# Mutating a minibinder against anaerobic ribonucleoside-triphosphate reductase-activating protein

The target was the bacterial anaerobic ribonucleoside-triphosphate reductase-activating protein, and the binder was a helical miniprotein of 68 residues.

Target sequence: MPEKDKHGIVQPSPCEWSGAALSQGYVADYKPFNFVDGEGVRCSLYVSGCPFRCPGCYNRAAQSFKYGTPYTQELEEKILTDLAQPYVAGLSLLGGEPFLNTPILIPLAKRVRDTFGADKTIWVWSGYTHEQLLTDTPDKRELLDLCDVLVDGPFIESLYHHDLAFRGSKNQRIIHLRAK

Starting binder: MTEKERAEERLKEALQERLRELGARGGKEGINKKAYLNLIATLYKFGLDKVAEEIEEFYDELMAELAQ

Co-folded model of the target and the binder:
């Protein structure tokens, strides 16, 4: 049985999970004009696969790495088109665990940077803490370096509060990764 | 209908669908008020006044329904 912490969450050993090993290239959902996943109106991409198994997880189906539909070039072009709208502040990466879908997300994030520079921000949500991401597999650091804001930490049901903007539980932090 | 009007209609429909989805999942508390107010401010900032007004009306109706 995988080891669980005091909150019932599966916690990996360092470098135990990687995007290269686990990603199946599936997305659970895409929402082009979302207002609850970061500041402003944002394009939200929900990737599939999350081995943390947080009790009370909002979307248990998205824990499966093969839930949803394959990430396609057609979807990527749609995301870039939607991001080009002047009222869209940027891209939000969520779903299962974005840092375990680095084979899709690193190329996408690079393309967003190449196309829009700093005009569109990238926010990412993770069950990993910032500290864990900095000392894990190299693909996680590569994705992190492409993002502007990290919302870190697993969902902890006993710390849930409906008034929290952009996070589900009080343990999670909104971390700005880039200087002005 | 112009291309601009079609784009605004698609934006409005997407926002309404998201509001319904959040309300269905979590009721009145499923829609974070601060995020909602930020959305409305963004729409007015970018000159999308008609969209903003329609979303405000839709929101008010949805919140009244969720209160029942």
């Amino acid at each position: 049985m995988p080891e669980k912490d005091k909150h019932g969450i599966v916690q990996p050993s360092p470098c135990e999970w990687s995007g290269a090993a686990l990603s199946q290239g599936y997305v659970a959902d895409y929402k082009p004009f979302n207002f609850v996943d970061g500041e402003g109106v944002r394009c939200s991409l929900y990737v599939s696969g999350c081995p943390f198994r947080c009790p009370g997880c909002y979307n248990r189906a998205a824990q499966s790495f093969k839930y949803g539909t394959p990430y396609t070039q057609e979807l990527e072009e749609k995301i870039l088109t939607d991001l080009a709208q002047p009222y869209v502040a940027g891209l939000s990466l969520l779903g299962g665990e974005p840092f375990l879908n680095t084979p899709i997300l690193i190329p996408l994030a690079k393309r967003v940077r190449d196309t829009f520079g700093a005009d569109k921000t990238i926010w990412v949500w993770s069950g990993y803490t910032h500290e864990q991401l900095l000392t894990d597999t190299p693909d996680k650091r590569e994705l992190l370096d492409l993002c502007d804001v990290l919302v870190d930490g697993p969902f902890i049901e006993s710390l849930y509060h409906h008034d929290l903007a952009f996070r589900g539980s009080k343990n999670q932090r909104i971390i700005h990764l880039r200087a002005k | 209908m112009t291309e601009k009007e079609r784009a605004e209609e698609r934006l409005k429909e997407a926002l309404q669908e998201r509001l319904r989805e959040l309300g269905a999942r979590g009721g009145k508390e499923g829609i974070n008020k601060k995020a909602y107010l930020n959305l409305i401010a963004t729409l007015y900032k970018f000159g999308l006044d008609k969209v903003a007004e329609e979303i405000e009306e839709f929101y008010d109706e949805l919140m009244a329904e969720l209160a029942q």

The site consisted mostly of target loops. Phe33, Phe35, Val36, Pro86 and Tyr87 offered hydrophobic surface, accompanied by Lys31, Asn34, the Gly40 backbone and a loop from His162 to Phe166. The binder approached mainly through its first two helices.

All structures and effects on binding were computed with a model rather than measured. Each variant was compared with the working design, the best sequence up to that point.

## Leu22Lys and Phe46Ala

Predicted affinity fell with Leu22Lys and Phe46Ala. In the binder's first helix, Leu22 had rested against target Phe35 and Val36, while Phe46 in the second had covered target Pro86 and Tyr87. The variant could not be placed reliably, so lost hydrophobic packing was only a plausible cause.

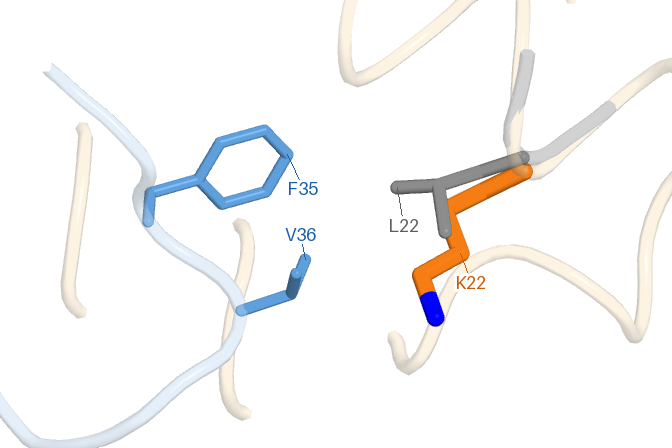
Leu22Lys near target Phe35 and Val36, with the old side chain gray, the new one orange and target residues blue. The close-ups each come from a single predicted structure, whose polar contacts are dashed; the discussion ignores those that don't recur across predictions.

## Asn38Thr and Phe46Tyr

Asn38Thr and Phe46Tyr were predicted to be tolerated, without a gain, so the working design stayed unchanged. Threonine lost the second helix's hydrogen bond to the target's Gly40 backbone. Tyrosine kept an aromatic ring against target Pro86 and Tyr87, which apparently left room for its hydroxyl.

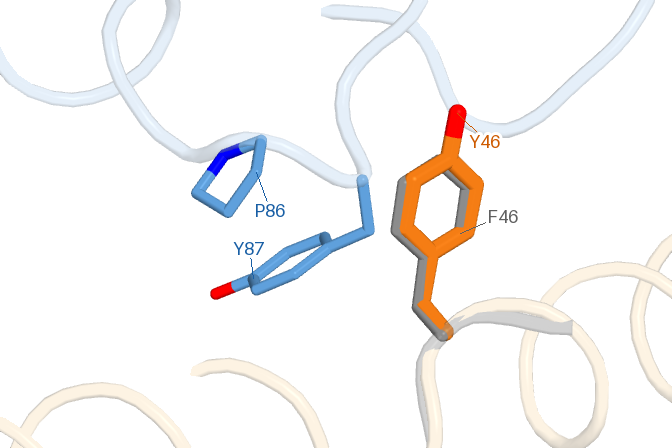
Phe46Tyr beside target Pro86 and Tyr87.

## Glu21Tyr and Leu48Trp

The variant carrying Glu21Tyr and Leu48Trp was expected to be a weaker binder. Binder Glu21 had formed a salt bridge with target Lys31, and Leu48, in a binder loop, had leaned on target Tyr87. Tryptophan may have been too bulky there, but the new binding arrangement was uncertain.

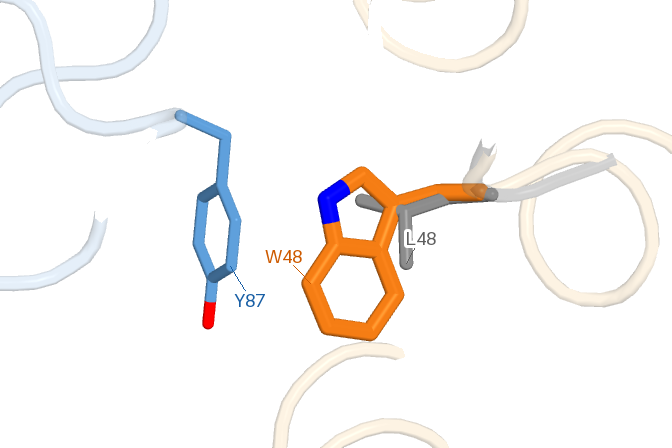
Leu48Trp near target Tyr87, with the variant overlaid on the earlier design's pose.

## Leu11Val and Asn32Val

Together, Leu11Val and Asn32Val were predicted to be severely damaging. Leu11 in the first helix had contacted target Phe33 and Tyr87, while the binder's loop residue Asn32 had grazed target residues His162 to Ala165. No dependable complex emerged. Valine is shorter than leucine and less suited to helices, but either mutation could have been responsible.

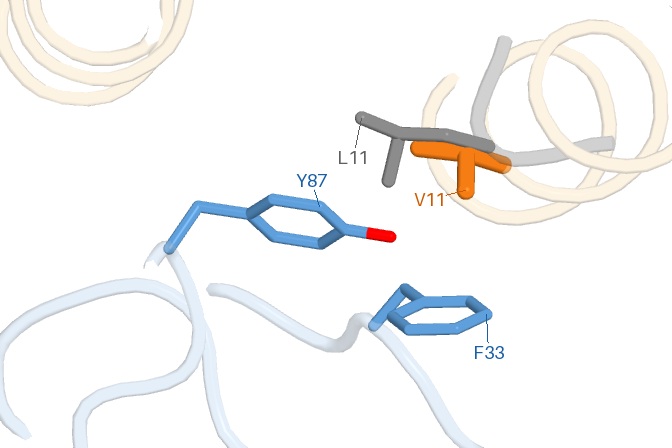
Leu11Val with target Phe33 and Tyr87.

## Leu22Trp and Ala35Met

Leu22Trp and Ala35Met left predicted affinity about level and were not kept. Tryptophan lost leucine's contacts with target Phe35 and Val36, and methionine in the second helix reached target Phe166 instead of Val36. Binder Ile31 now met target Phe35 and Val36, perhaps compensating.

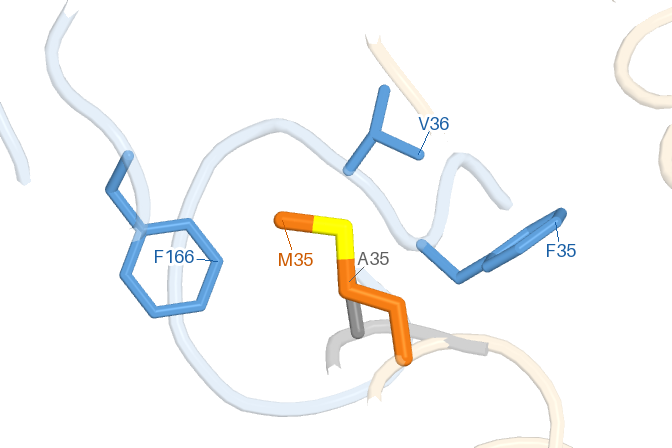
Ala35Met among target Phe35, Val36 and Phe166.

## Glu21Gly and Glu29Gly

With Glu21Gly and Glu29Gly, the design was expected to bind about as well as before. It lost the salt bridge to target Lys31 and a loop contact with target His162, and binder Ala35 left target Val36. Neither glutamate seemed essential, possibly because water competes well for exposed charges.

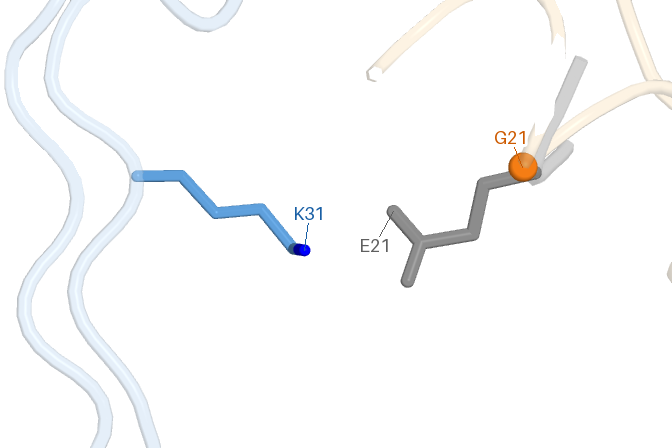
Glu21Gly opposite target Lys31.

## Leu11Phe and Glu29His

Predicted affinity hardly moved with Leu11Phe and Glu29His. Phenylalanine retained the contacts with target Phe33 and Tyr87 and added Val41, while histidine stayed against target His162 and gained a hydrogen bond to it. The aromatic patch apparently accepted a larger hydrophobic partner, but extra contacts did not displace the working design.

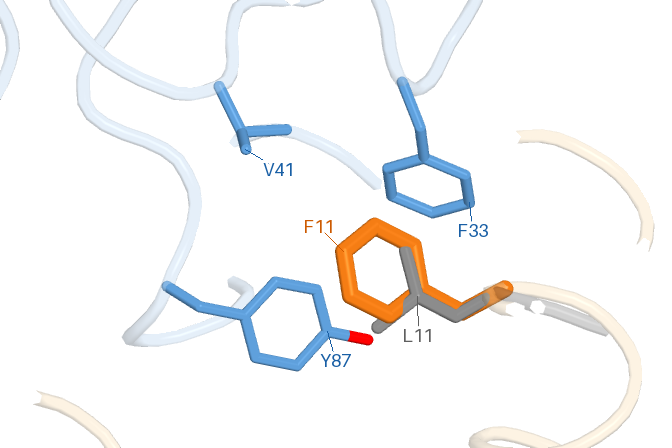
Leu11Phe alongside target Phe33, Val41 and Tyr87.

## Glu29Asp and Phe46His

The pair Glu29Asp and Phe46His was predicted to be tolerated. The shorter aspartate still reached target His162, and histidine kept contact with target Tyr87 while losing Pro86. A smaller, more polar ring seemed sufficient here.

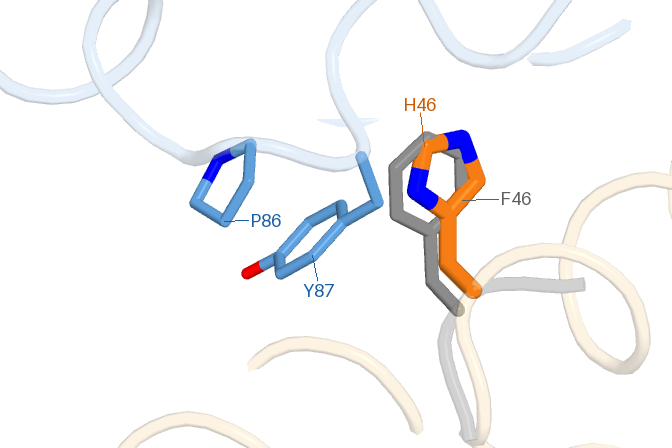
Phe46His next to target Pro86 and Tyr87.

## Arg18Glu and Leu48Met

Arg18Glu with Leu48Met was predicted to be damaging. Arg18 in the first helix had lain against target Lys31 and Phe35 and hydrogen-bonded to target Asn34. Glutamate preserved these contacts and replaced the like-charge pairing at Lys31 with a salt bridge, while methionine stayed on target Tyr87. The contacts did not explain the decline.

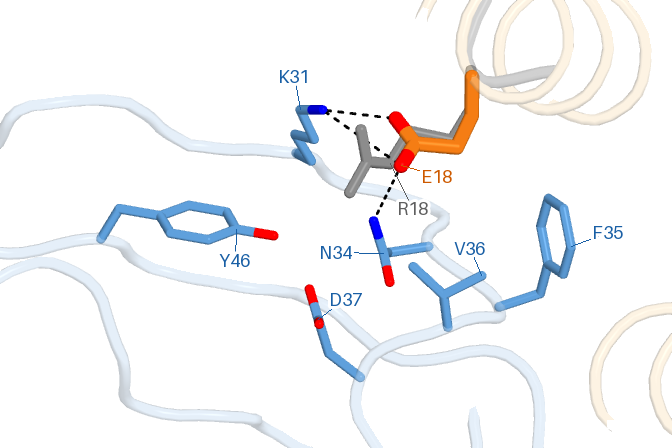
Arg18Glu with target residues including Lys31, Asn34 and Phe35.

## Asn32Lys and Tyr36Leu

Neither stronger nor weaker binding was expected from Asn32Lys and Tyr36Leu. Lysine turned a glancing loop contact into a hydrogen bond with the target's His162 backbone, and leucine lost tyrosine's faint contact with target Phe35. Binder Glu29 and Ala35 also parted from target His162 and Val36, respectively, so gains and losses may have cancelled.

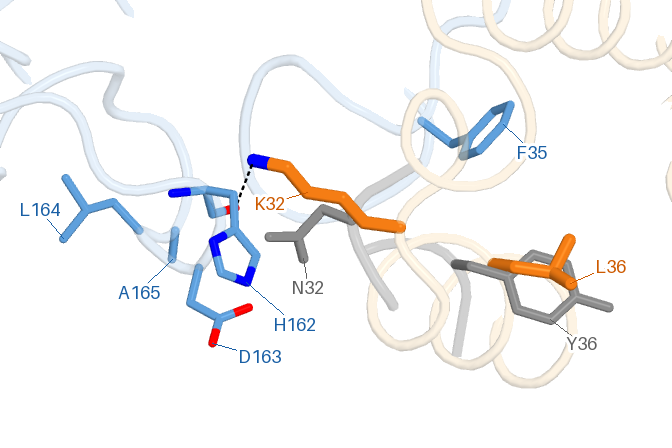
Asn32Lys and Tyr36Leu with target Phe35 and His162 through Ala165.

## Thr42Glu and Phe46His

Predicted affinity held steady after Thr42Glu and Phe46His. Thr42 in the second helix had only brushed target Gly40, Val41 and Tyr87, whereas glutamate settled against Gly40. Histidine again kept only target Tyr87, and binder Leu22 lost target Val36. The added charge found no salt-bridge partner.

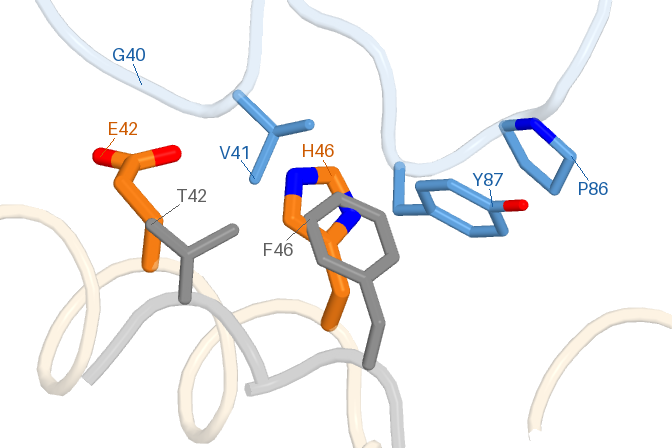
Thr42Glu and Phe46His near target Gly40, Val41, Pro86 and Tyr87.

## Arg25Ile and Phe46His

Combining Arg25Ile with Phe46His was predicted to be neutral. Position 25, in the first helix, made no lasting target contact with either side chain, which probably explained its tolerance. Histidine once more sat against target Tyr87 without Pro86.

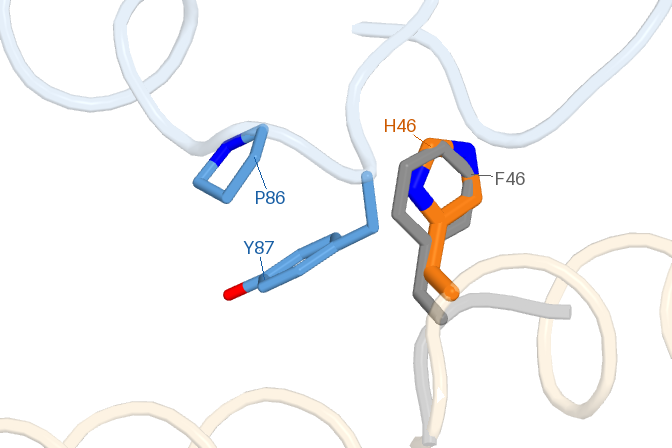
Phe46His with target Pro86 and Tyr87.

## Leu15Ala and Arg18Asn

Leu15Ala and Arg18Asn made little difference to predicted affinity. Alanine gave up leucine's contact with target Phe33 and merely skimmed Phe35. Asparagine left target Lys31 but preserved the Asn34 hydrogen bond and Phe35 contact, suggesting that this stretch of the first helix could manage with smaller side chains.

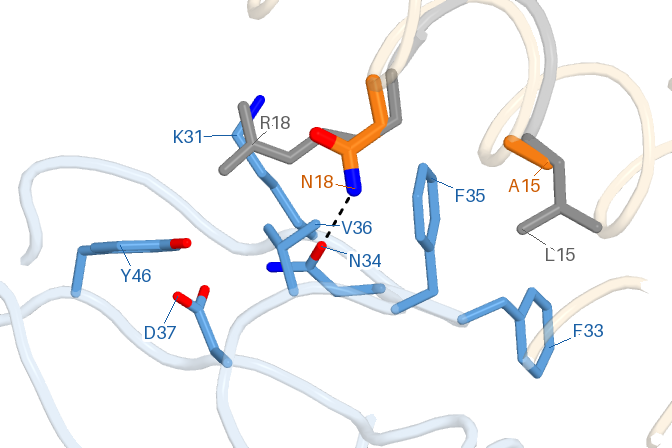
Leu15Ala and Arg18Asn with target residues including Lys31, Phe33, Asn34 and Phe35.

## Ala35Ser and Leu39Lys

A much weaker binder was expected from Ala35Ser and Leu39Lys, so the starting sequence remained the working design. In the second helix, Ala35 had met target Val36 and Leu39 had met target Phe35. Burying lysine's charge against an aromatic surface may have been costly, although the variant's placement was unreliable and serine could have contributed.

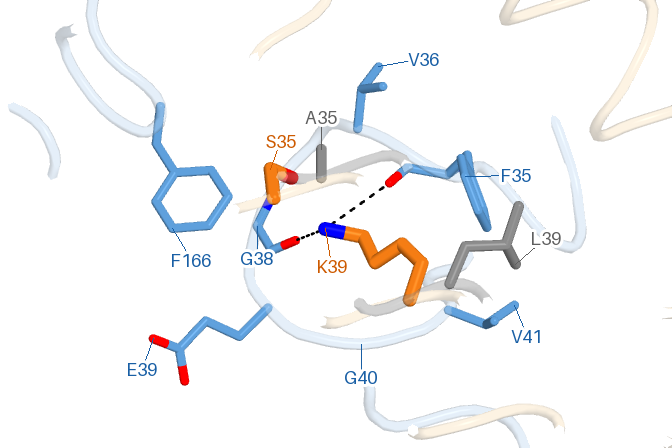
Ala35Ser and Leu39Lys near target residues including Phe35, Val36 and Phe166.

## Arg18Leu and Asp49Asn

Predicted affinity rose sharply with Arg18Leu and Asp49Asn, and this variant became the working design. Leucine lay against target Lys31, Asn34 and Phe35, shedding both arginine's hydrogen bond and its charge. Position 49, in the third helix, had no stable target contact before or after.

Elsewhere, binder Arg10 reached target Pro32, and binder Leu15 and Ala35 gained target Phe35. Binder Leu22, Glu29 and Ala35 lost target Phe35, His162 and Val36, respectively. This repacking or an indirect effect of Asn49 might have helped, but neither mutation was tested alone.

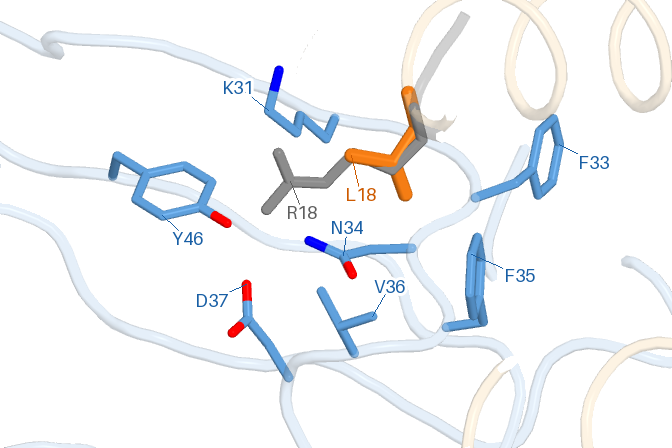
Arg18Leu among target residues including Lys31, Asn34 and Phe35.

## Leu18Arg and Thr42Ser

Leu18Arg and Thr42Ser were predicted to be advantageous and were carried forward. Arginine recovered its hydrogen bond to target Asn34, despite again lying near the positive Lys31. Serine lightly touched target Gly40 and Val41, where threonine had brushed Val41 and Tyr87.

Binder Leu22 and Glu29 regained target Phe35 and His162, respectively, and binder Asn32 bonded to the His162 backbone. Binder Arg10 lost target Pro32 and a salt bridge to Asp82, while binder Leu15 left target Phe33. The smaller serine may have let the binder settle differently. Arginine's return argued against charge repulsion as the whole explanation for the preceding gain.

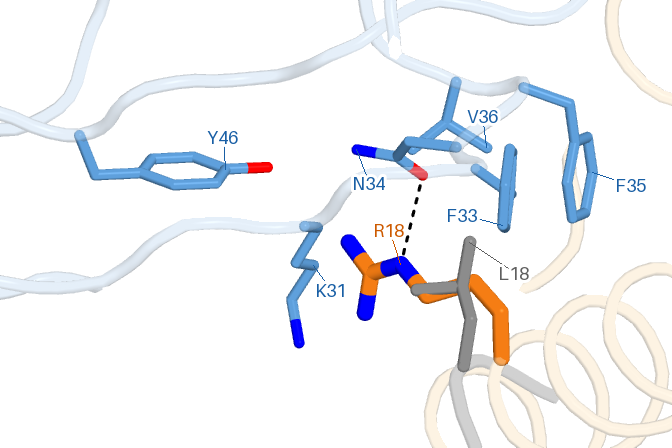
Leu18Arg facing target residues including Lys31, Asn34 and Phe35.

## The final design

This last variant was the best overall and was expected to be a much stronger binder than the start. It differed only by Thr42Ser and Asp49Asn. Neither residue made substantial target contact, so their effect was probably indirect.

Final binder: MTEKERAEERLKEALQERLRELGARGGKEGINKKAYLNLIASLYKFGLNKVAEEIEEFYDELMAELAQ

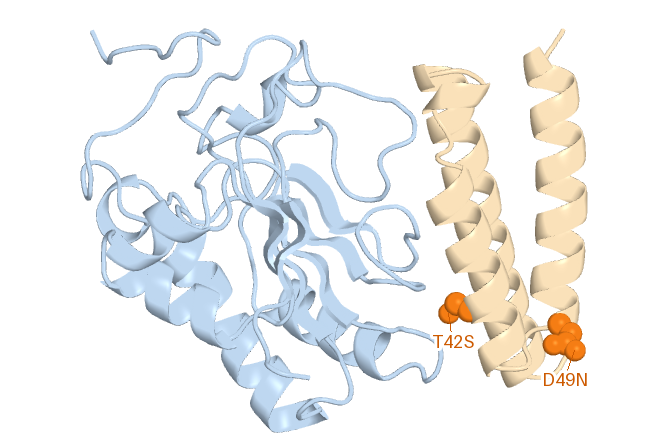
The final complex, with the target pale blue, the binder pale orange and side chains that differ from the start as orange spheres.

## What this target wants from a binder

The predictions favored hydrophobic coverage of the target's aromatic residues: binder Leu11 and Ala14 on Phe33, binder Leu19, Leu22 and Leu39 on Phe35, and binder Leu11, Phe46 and Leu48 on Tyr87. Position 11 also accepted phenylalanine, and position 46 accepted tyrosine or histidine.

Around this core, the preferred model had hydrogen bonds from binder Arg18 to target Asn34, binder Asn38 to the target's Gly40 backbone, and binder Asn32 to the backbone of target His162 and Leu164. It paired a small serine at 42 with a neutral asparagine at 49.

The predictions discouraged lysine at 22 or 39, valine at 11, alanine at 46, tryptophan at 48 and glutamate at 18, though each warning came from a pair of mutations. An added contact or salt bridge did not reliably raise predicted affinity.